The starting design was a 63-residue minibinder, modelled against a phage protein from Streptococcus equi with its first strand paired to a target strand and its first helix resting alongside.

Target sequence: MNKVFVVYNGSSYSRHMSTDGGEYVYSTDPTVLGQGFEIEGDGLNQTYRKLILNDDIEAIYSIRDTVLFEGREFDIVKSSDDNFDQPDSYVCIYTDDVDLLKEHQLWEDAEVMETQYGHLWYMSAKIPVEKVTILRRRKYIDI

Starting binder: RRYPGFWFRQSGDDYVLVRDDDGTYALFDLDDGDPVLVPDDFDNEILRQILEIFEDEFDEFDR

Co-folded model of the target and the binder:
């Protein structure tokens, strides 16, 4: 996970950049409609949002996950889910170390993610979460 | 400022590593969301790697 959250009325909500510059809290729980949330978008997976006042924000925090794999820390560029609690949960690491990927059979499905100064970086093949350690950092942001 | 707790997951188990104000580390296993102190004899290479990472970040906060 690499997301920012707002604590509002004792609950945590996802924070997303709004194109209108307003501060919104987001939920996927339809019961929030009775709490002044409105429907955002149409479809099977409804999202609900509420415009809030900055003074009503109790806290802002970020969650950033990384992977400890083979004694090294890597950024996650793709994952199966946010909580890694499914039987088939996986991560894909971000690295330029081709030899590491080859050694662990992660190279043949690797994808080029970016070129940096003529230097290639890759998304690894899927790594089952039981083969790595997930490091989760929660950081509170001053308001 | 508050130091963040470091959460990590290893082999399906959740842990929180914290640093007290005196610089002492404590490791908690989250048993169904309830923190249970892990004894100091939890000695493995992964914990040492995690502690090295967290020391660098905690030292940044102490400056």
């Amino acid at each position: 996970m690499n997301k920012v959250f707002v604590v509002y009325n004792g609950s945590s909500y996802s924070r997303h950049m709004s194109t209108d510059g307003g501060e919104y809290v987001y939920s996927t729980d339809p019961t929030v409609l009775g709490q002044g949330f409105e429907i955002e978008g149409d479809g099977l997976n409804q999202t609900y949002r509420k415009l809030i006042l900055n003074d009503d924000i109790e806290a802002i925090y970020s969650i950033r996950d990384t992977v400890l794999f083979e004694g090294r820390e890597f950024d996650i560029v793709k994952s199966s889910d946010d909580n890694f609690d499914q039987p088939d949960s996986y991560v894909c690491i971000y690295t330029d170390d081709v030899d590491l990927l080859k050694e662990h059979q992660l190279w043949e499905d690797a994808e080029v993610m970016e070129t940096q100064y003529g230097h290639l970086w890759y998304m690894s093949a899927k790594i089952p979460v039981e083969k790595v350690t997930i490091l989760r950092r929660r950081k509170y942001i001053d308001i | 400022r508050r130091y963040p707790g470091f959460w990590f997951r290893q082999s399906g188990d959740d842990y929180v590593l914290v640093r007290d104000d005196d610089g002492t580390y404590a490791l908690f296993d989250l048993d169904d969301g309830d923190p249970v102190l892990v004894p100091d004899d939890f000695d493995n290479e992964i914990l040492r790697q995690i502690l090295e990472i967290f020391e660098d970040e905690f030292d940044e906060f102490d400056r």

Binder W7 and R9 made backbone hydrogen bonds with target R136 and I134, and R9 also hydrogen-bonded to the backbone of a target loop at N83 and F84. Binder F6 lay against target R137, and F8 against T133 and L135. From the helix, Q49 touched target G71, I50 and I53 met L135, and E57 formed a salt bridge with R137. All structures, and all verdicts on whether binding rose, fell or held, were computed rather than measured.

The first variant, Q10N, was predicted to be tolerated. On the binder strand, Q10 had only grazed target T133, whereas the shorter asparagine hydrogen-bonded to it. The new bond brought no clear benefit, perhaps because it merely replaced bonds to water. The starting design remained the parent sequence, the running best on which variants were built.

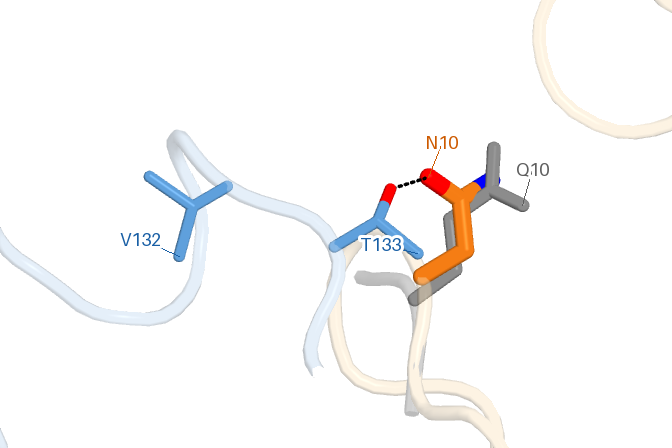
Q10N near target V132 and T133, with the old side chain in gray, the new one in orange and target residues in blue. In every panel, a dashed line is a polar contact in that particular model; the text follows the consensus of the predictions, so the two can differ.

I53T, in the helix, was predicted to be damaging. Isoleucine had packed against target E73 and L135, but with threonine the binder could not be placed reliably. A smaller, more polar side chain probably made a poorer partner for the nonpolar L135. The parent sequence kept I53.

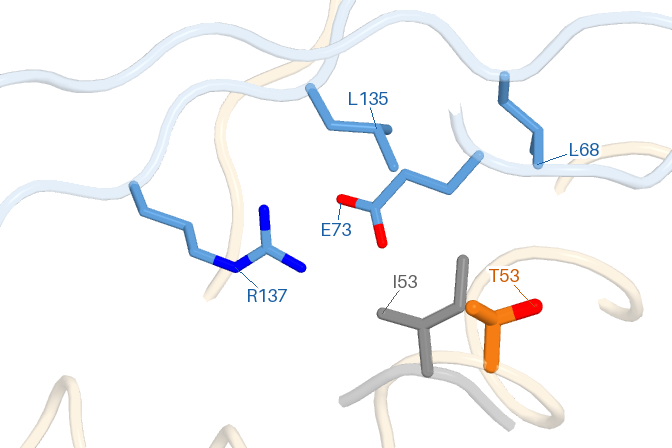
I53T with target L68, E73, L135 and R137.

The helix mutations Q49L and D56R were together predicted to be advantageous. Q49 had touched only target G71, while leucine also reached L68, and binder F6 gained contact with target L135. Position 56 had no lasting target contact as either residue. Added hydrophobic packing at 49 was the likelier explanation, although neither mutation was tested alone. Both entered the parent sequence.

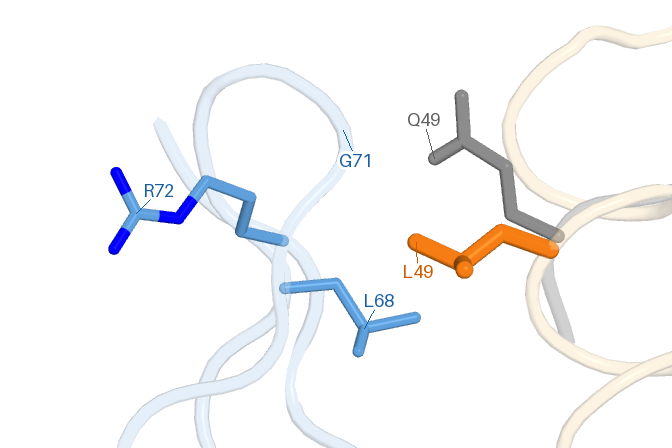
Q49L beside target L68, G71 and R72.

Combining F8T, R9I and I53E was predicted to be severely damaging. In the parent sequence, F8 covered target T133 and L135, R9 bonded to the backbone of N83, F84 and I134, and I53 leaned on L135. The variant had no dependable pose. Putting polar residues in place of hydrophobic partners of L135 was a plausible cause, but the loss of arginine could also have mattered. None was kept.

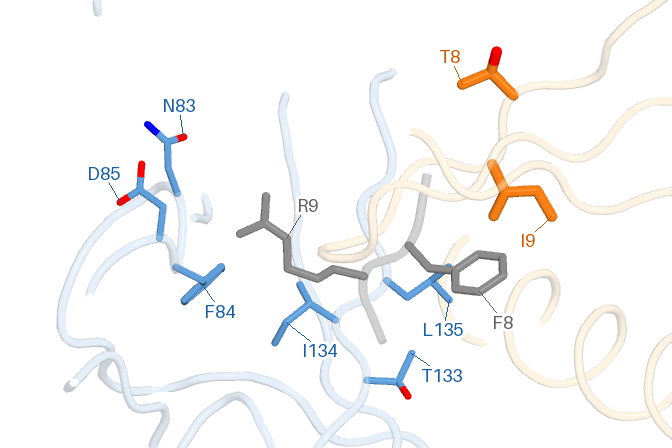
R9I and F8T laid onto the earlier design's pose, near target N83, F84, T133, I134 and L135.

The variant carrying Q10E, I50F and I53R was also predicted to be highly damaging, and was dropped. Beforehand, Q10 had brushed target T133, I50 had rested on L68 and I53 on L135. No trustworthy arrangement emerged afterwards. A bulky ring and a long charged side chain may have fitted this leucine patch poorly, though the three effects could not be separated.

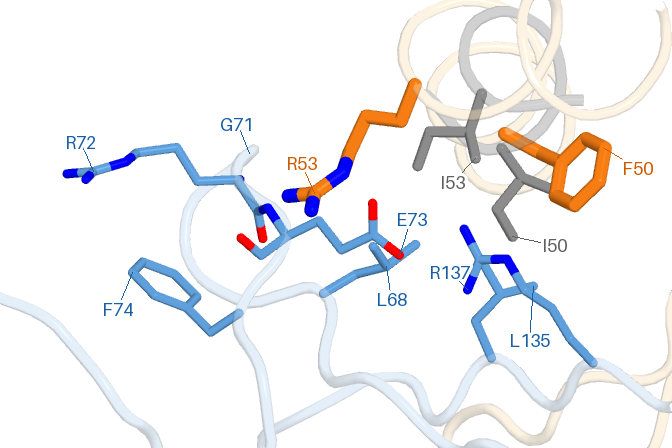
I53R and I50F laid onto the earlier design's pose, near target L68, E73, L135 and R137.

For F6K, R9A and L49Y together, the predicted effect was strongly damaging. F6 had lain against target L135 and R137, R9 had held the loop at N83 and F84, and L49 had met L68 and G71. The new pose was too uncertain to read. Lysine would bring positive charge near target R137, alanine has no side-chain hydrogen-bond donor, and tyrosine needs more room than leucine, so any of them might have contributed. The parent sequence stood.

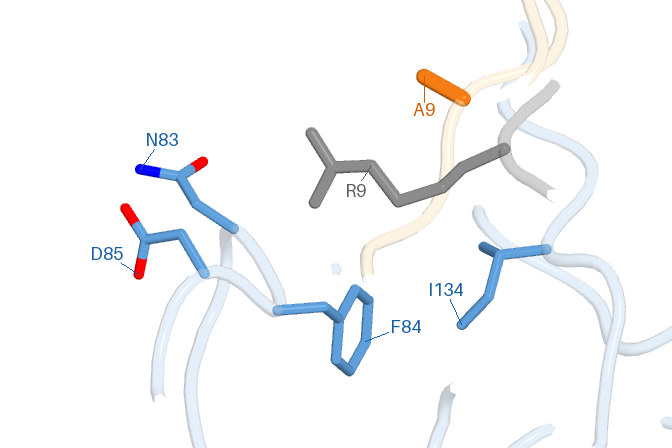
R9A with target N83, F84, D85 and I134.

G5E, on the binder strand, was predicted to be highly advantageous. Glycine had made no stable contact, whereas glutamate formed a backbone hydrogen bond with target R138 and packed against it. Elsewhere, binder R2 gained target Y140, and I50 and F54 gained L135, while F6 lost L135 and I46 lost T133. Replacing flexible glycine probably steadied the strand and lengthened its pairing with the target. G5E was carried forward.

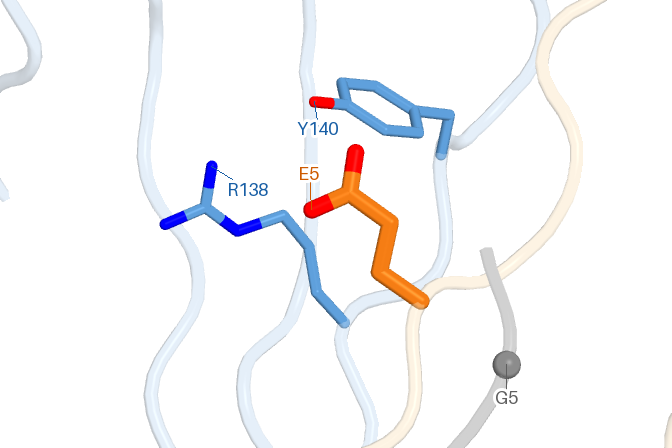
G5E beside target R138 and Y140.

W7F was predicted to be advantageous and joined the parent sequence. Phenylalanine preserved tryptophan's backbone bond and packing with target R136 and also touched R138. Aromatic rings can lie flat against arginine, and the smaller ring may have fitted these neighbours better. Other contacts shifted too: binder F6 and I46 regained target L135 and T133, respectively, F8 left both, and R9 lost its bond to N83.

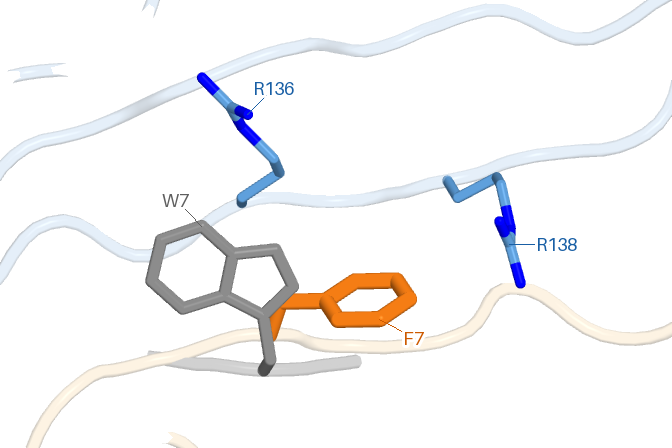
W7F with target R136 and R138.

At the same position, F7L was predicted to be very damaging. Leucine retained the backbone bond and packing with target R136 but no longer reached R138. Binder F8 recovered its packing and R9 its bond to target N83, without making up the difference. The comparison suggested that these arginines favored a flat aromatic face over a branched aliphatic group. F7 stayed.

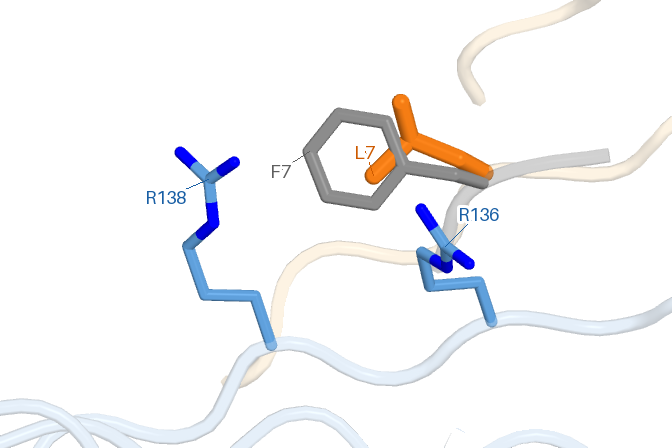
F7L with target R136 and R138.

Reversing a helix charge with E57R was predicted to be severely damaging. E57 had formed a salt bridge with target R137. Arginine still packed there and found a salt bridge with target E73, but its positive charge sat close to target R64 and R137. Binder I50 also lost target L68, although P4 and F8 gained contacts. Repulsion and the loss of the original ion pair probably outweighed the gains, and E57 was retained.

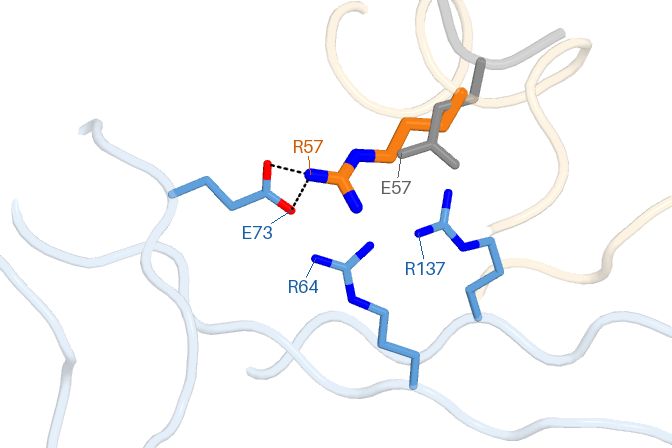
E57R among target R64, E73 and R137.

E5Q was predicted to be tolerated, leaving the parent sequence unchanged. Glutamine kept the backbone bond and packing with target R138, and a hydrogen bond replaced the salt bridge that E5 by then made with it. Among other shifts, binder F7 lost target R138 while F8 regained T133 and L135. Position 5 thus appeared to depend more on strand pairing and packing than on negative charge.

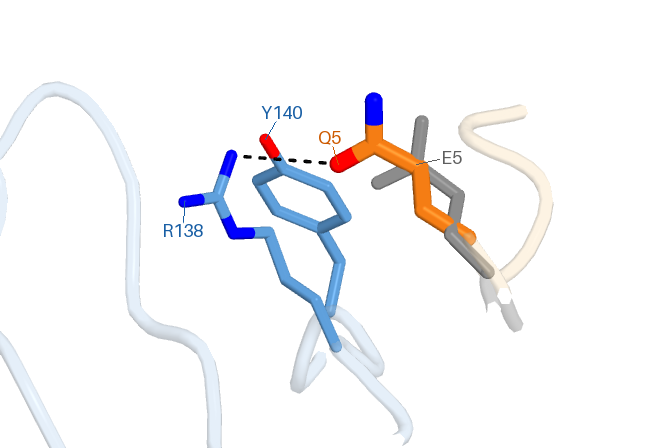
E5Q beside target R138 and Y140.

Y3R, Q10N and D41A, made together, were predicted to be advantageous. Loop position 3 went from no stable contact to a light touch on target Y140, N10 added a hydrogen bond to T133, and loop position 41 remained unengaged. Binder E5 gained a hydrogen bond to target Y140 and F8 settled onto T133 and L135, while F6, I46 and I53 each lost some packing. Q10N alone had been neutral in the starting design, and no single mutation could be credited here. All three passed into the parent sequence.

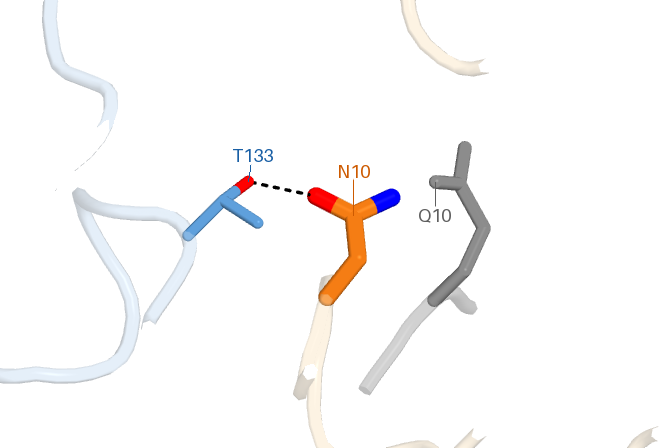
Q10N next to target T133.

The pairing of V38M with E57D was predicted to be damaging and was not adopted. Loop position 38 did not engage the target before or after. Aspartate preserved glutamate's salt bridges with target R137 and K139 and no longer sat close to the like-charged E73. However, binder L49 and I50 both lost target L68, while I53 gained E73. Looser helix packing might have been responsible, but this variant could not tie it to either mutation.

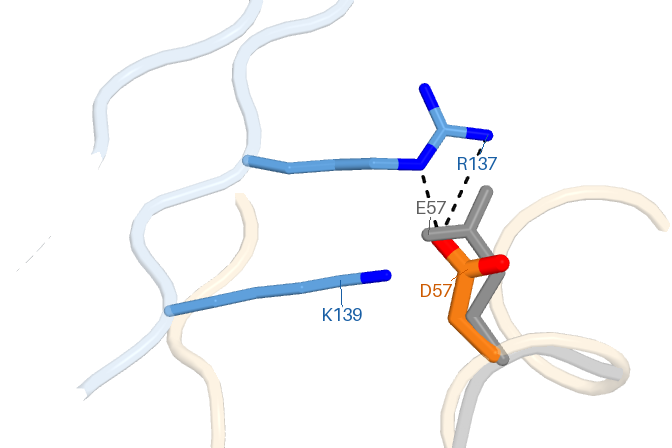
E57D with target R137 and K139.

F8V with E52R was predicted to be tolerated. Valine still met target L135 but gave up phenylalanine's contact with T133, and helix position 52 had no persistent target partner with either charge. A smaller hydrophobic residue well suited to strands seemed sufficient at 8. Binder F7 again lost target R138 without an evident penalty, so that contact alone was unlikely to explain the preference for phenylalanine at 7. Neither mutation was carried forward.

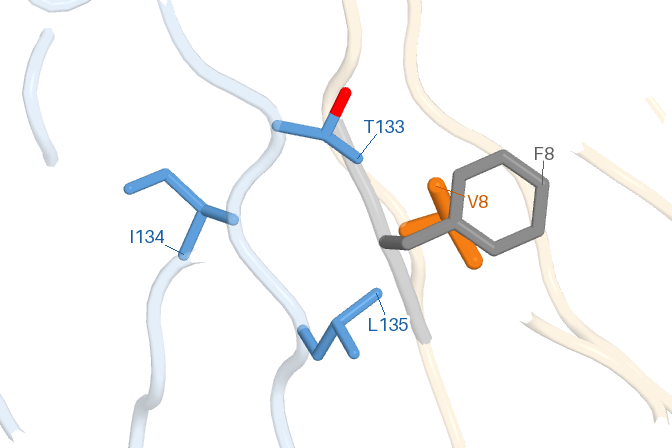
F8V beside target T133, I134 and L135.

In the helix, I46T plus I53V was predicted to be damaging. Threonine lost the faint contact of I46 with target L68, valine still touched L135 as I53 had, and binder I50 gained target T133. Both mutations removed nonpolar bulk, which may have left the leucine patch less well covered, though their shares were unresolved. The parent sequence kept both isoleucines.

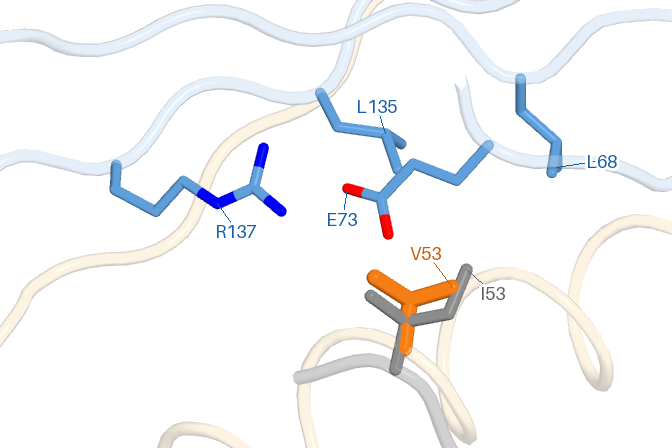
I53V with target L68, E73, L135 and R137.

The strand mutation R9H was predicted to be tolerated. Histidine gave up arginine's hydrogen bonds to the backbone of target N83 and F84, but kept the backbone pairing with I134 and packed against that residue. Either the loop bonds contributed little or the new packing compensated for them. With no clear gain, R9 remained.

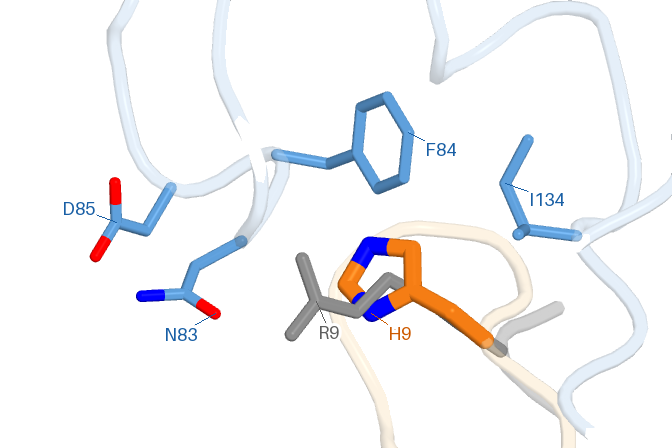
R9H near target N83, F84, D85 and I134.

On its own, V38M was predicted to be damaging and was discarded. Neither residue at this loop position made stable contact with the target. Binder I50 traded target L68 for T133 and I53 gained E73, but the contacts offered no direct explanation, and an effect through the binder's own fold was only a possibility. The result did mean that E57D need not have caused the earlier decline.

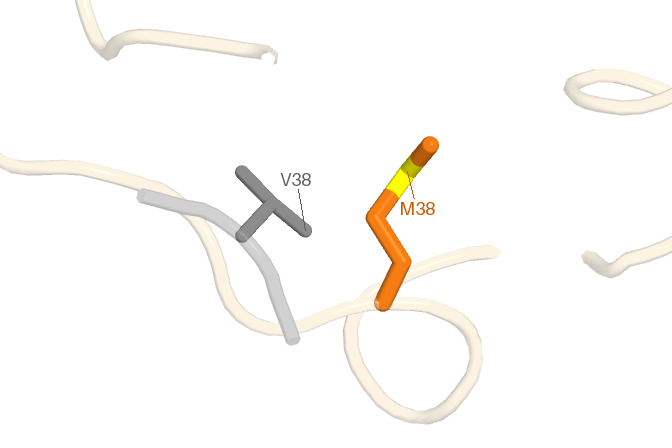
V38M, with the old binder laid onto the new pose and no target residue near enough to draw.

The best design overall was the parent sequence carrying Y3R, G5E, W7F, Q10N, D41A, Q49L and D56R. Its interface was modelled with confidence, and its predicted binding was far better than that of the starting design.

Final binder: RRRPEFFFRNSGDDYVLVRDDDGTYALFDLDDGDPVLVPDAFDNEILRLILEIFEREFDEFDR

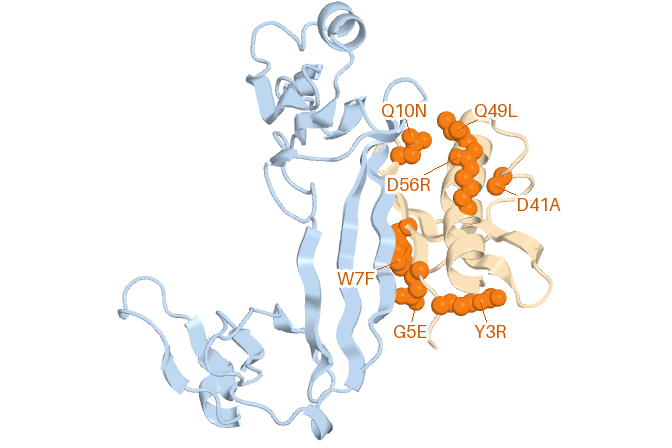
The whole final complex, with the target in pale blue, the binder in pale orange and side chains that differ from the start as orange spheres.

Overall, the predictions favored a binder strand whose positions 5, 7 and 9 paired with the backbone of target R138, R136 and I134. Position 5 did well with glutamate or glutamine in place of glycine, and position 7 preferred phenylalanine to tryptophan or leucine. Position 8 accepted phenylalanine or valine against target L135, and position 9 arginine or histidine. Binder F6 lay on target R137 and N10 bonded to T133, though neither had a benefit established in isolation.

On the helix, the predictions favored hydrophobic side chains over target L68 and L135, supplied by L49, I50, I53 and F54, and an acidic residue at 57 facing target R137 and K139. They argued against positive charge at 57, against shrinking position 53 or making it polar, and against methionine at 38, even though that position lay outside the interface.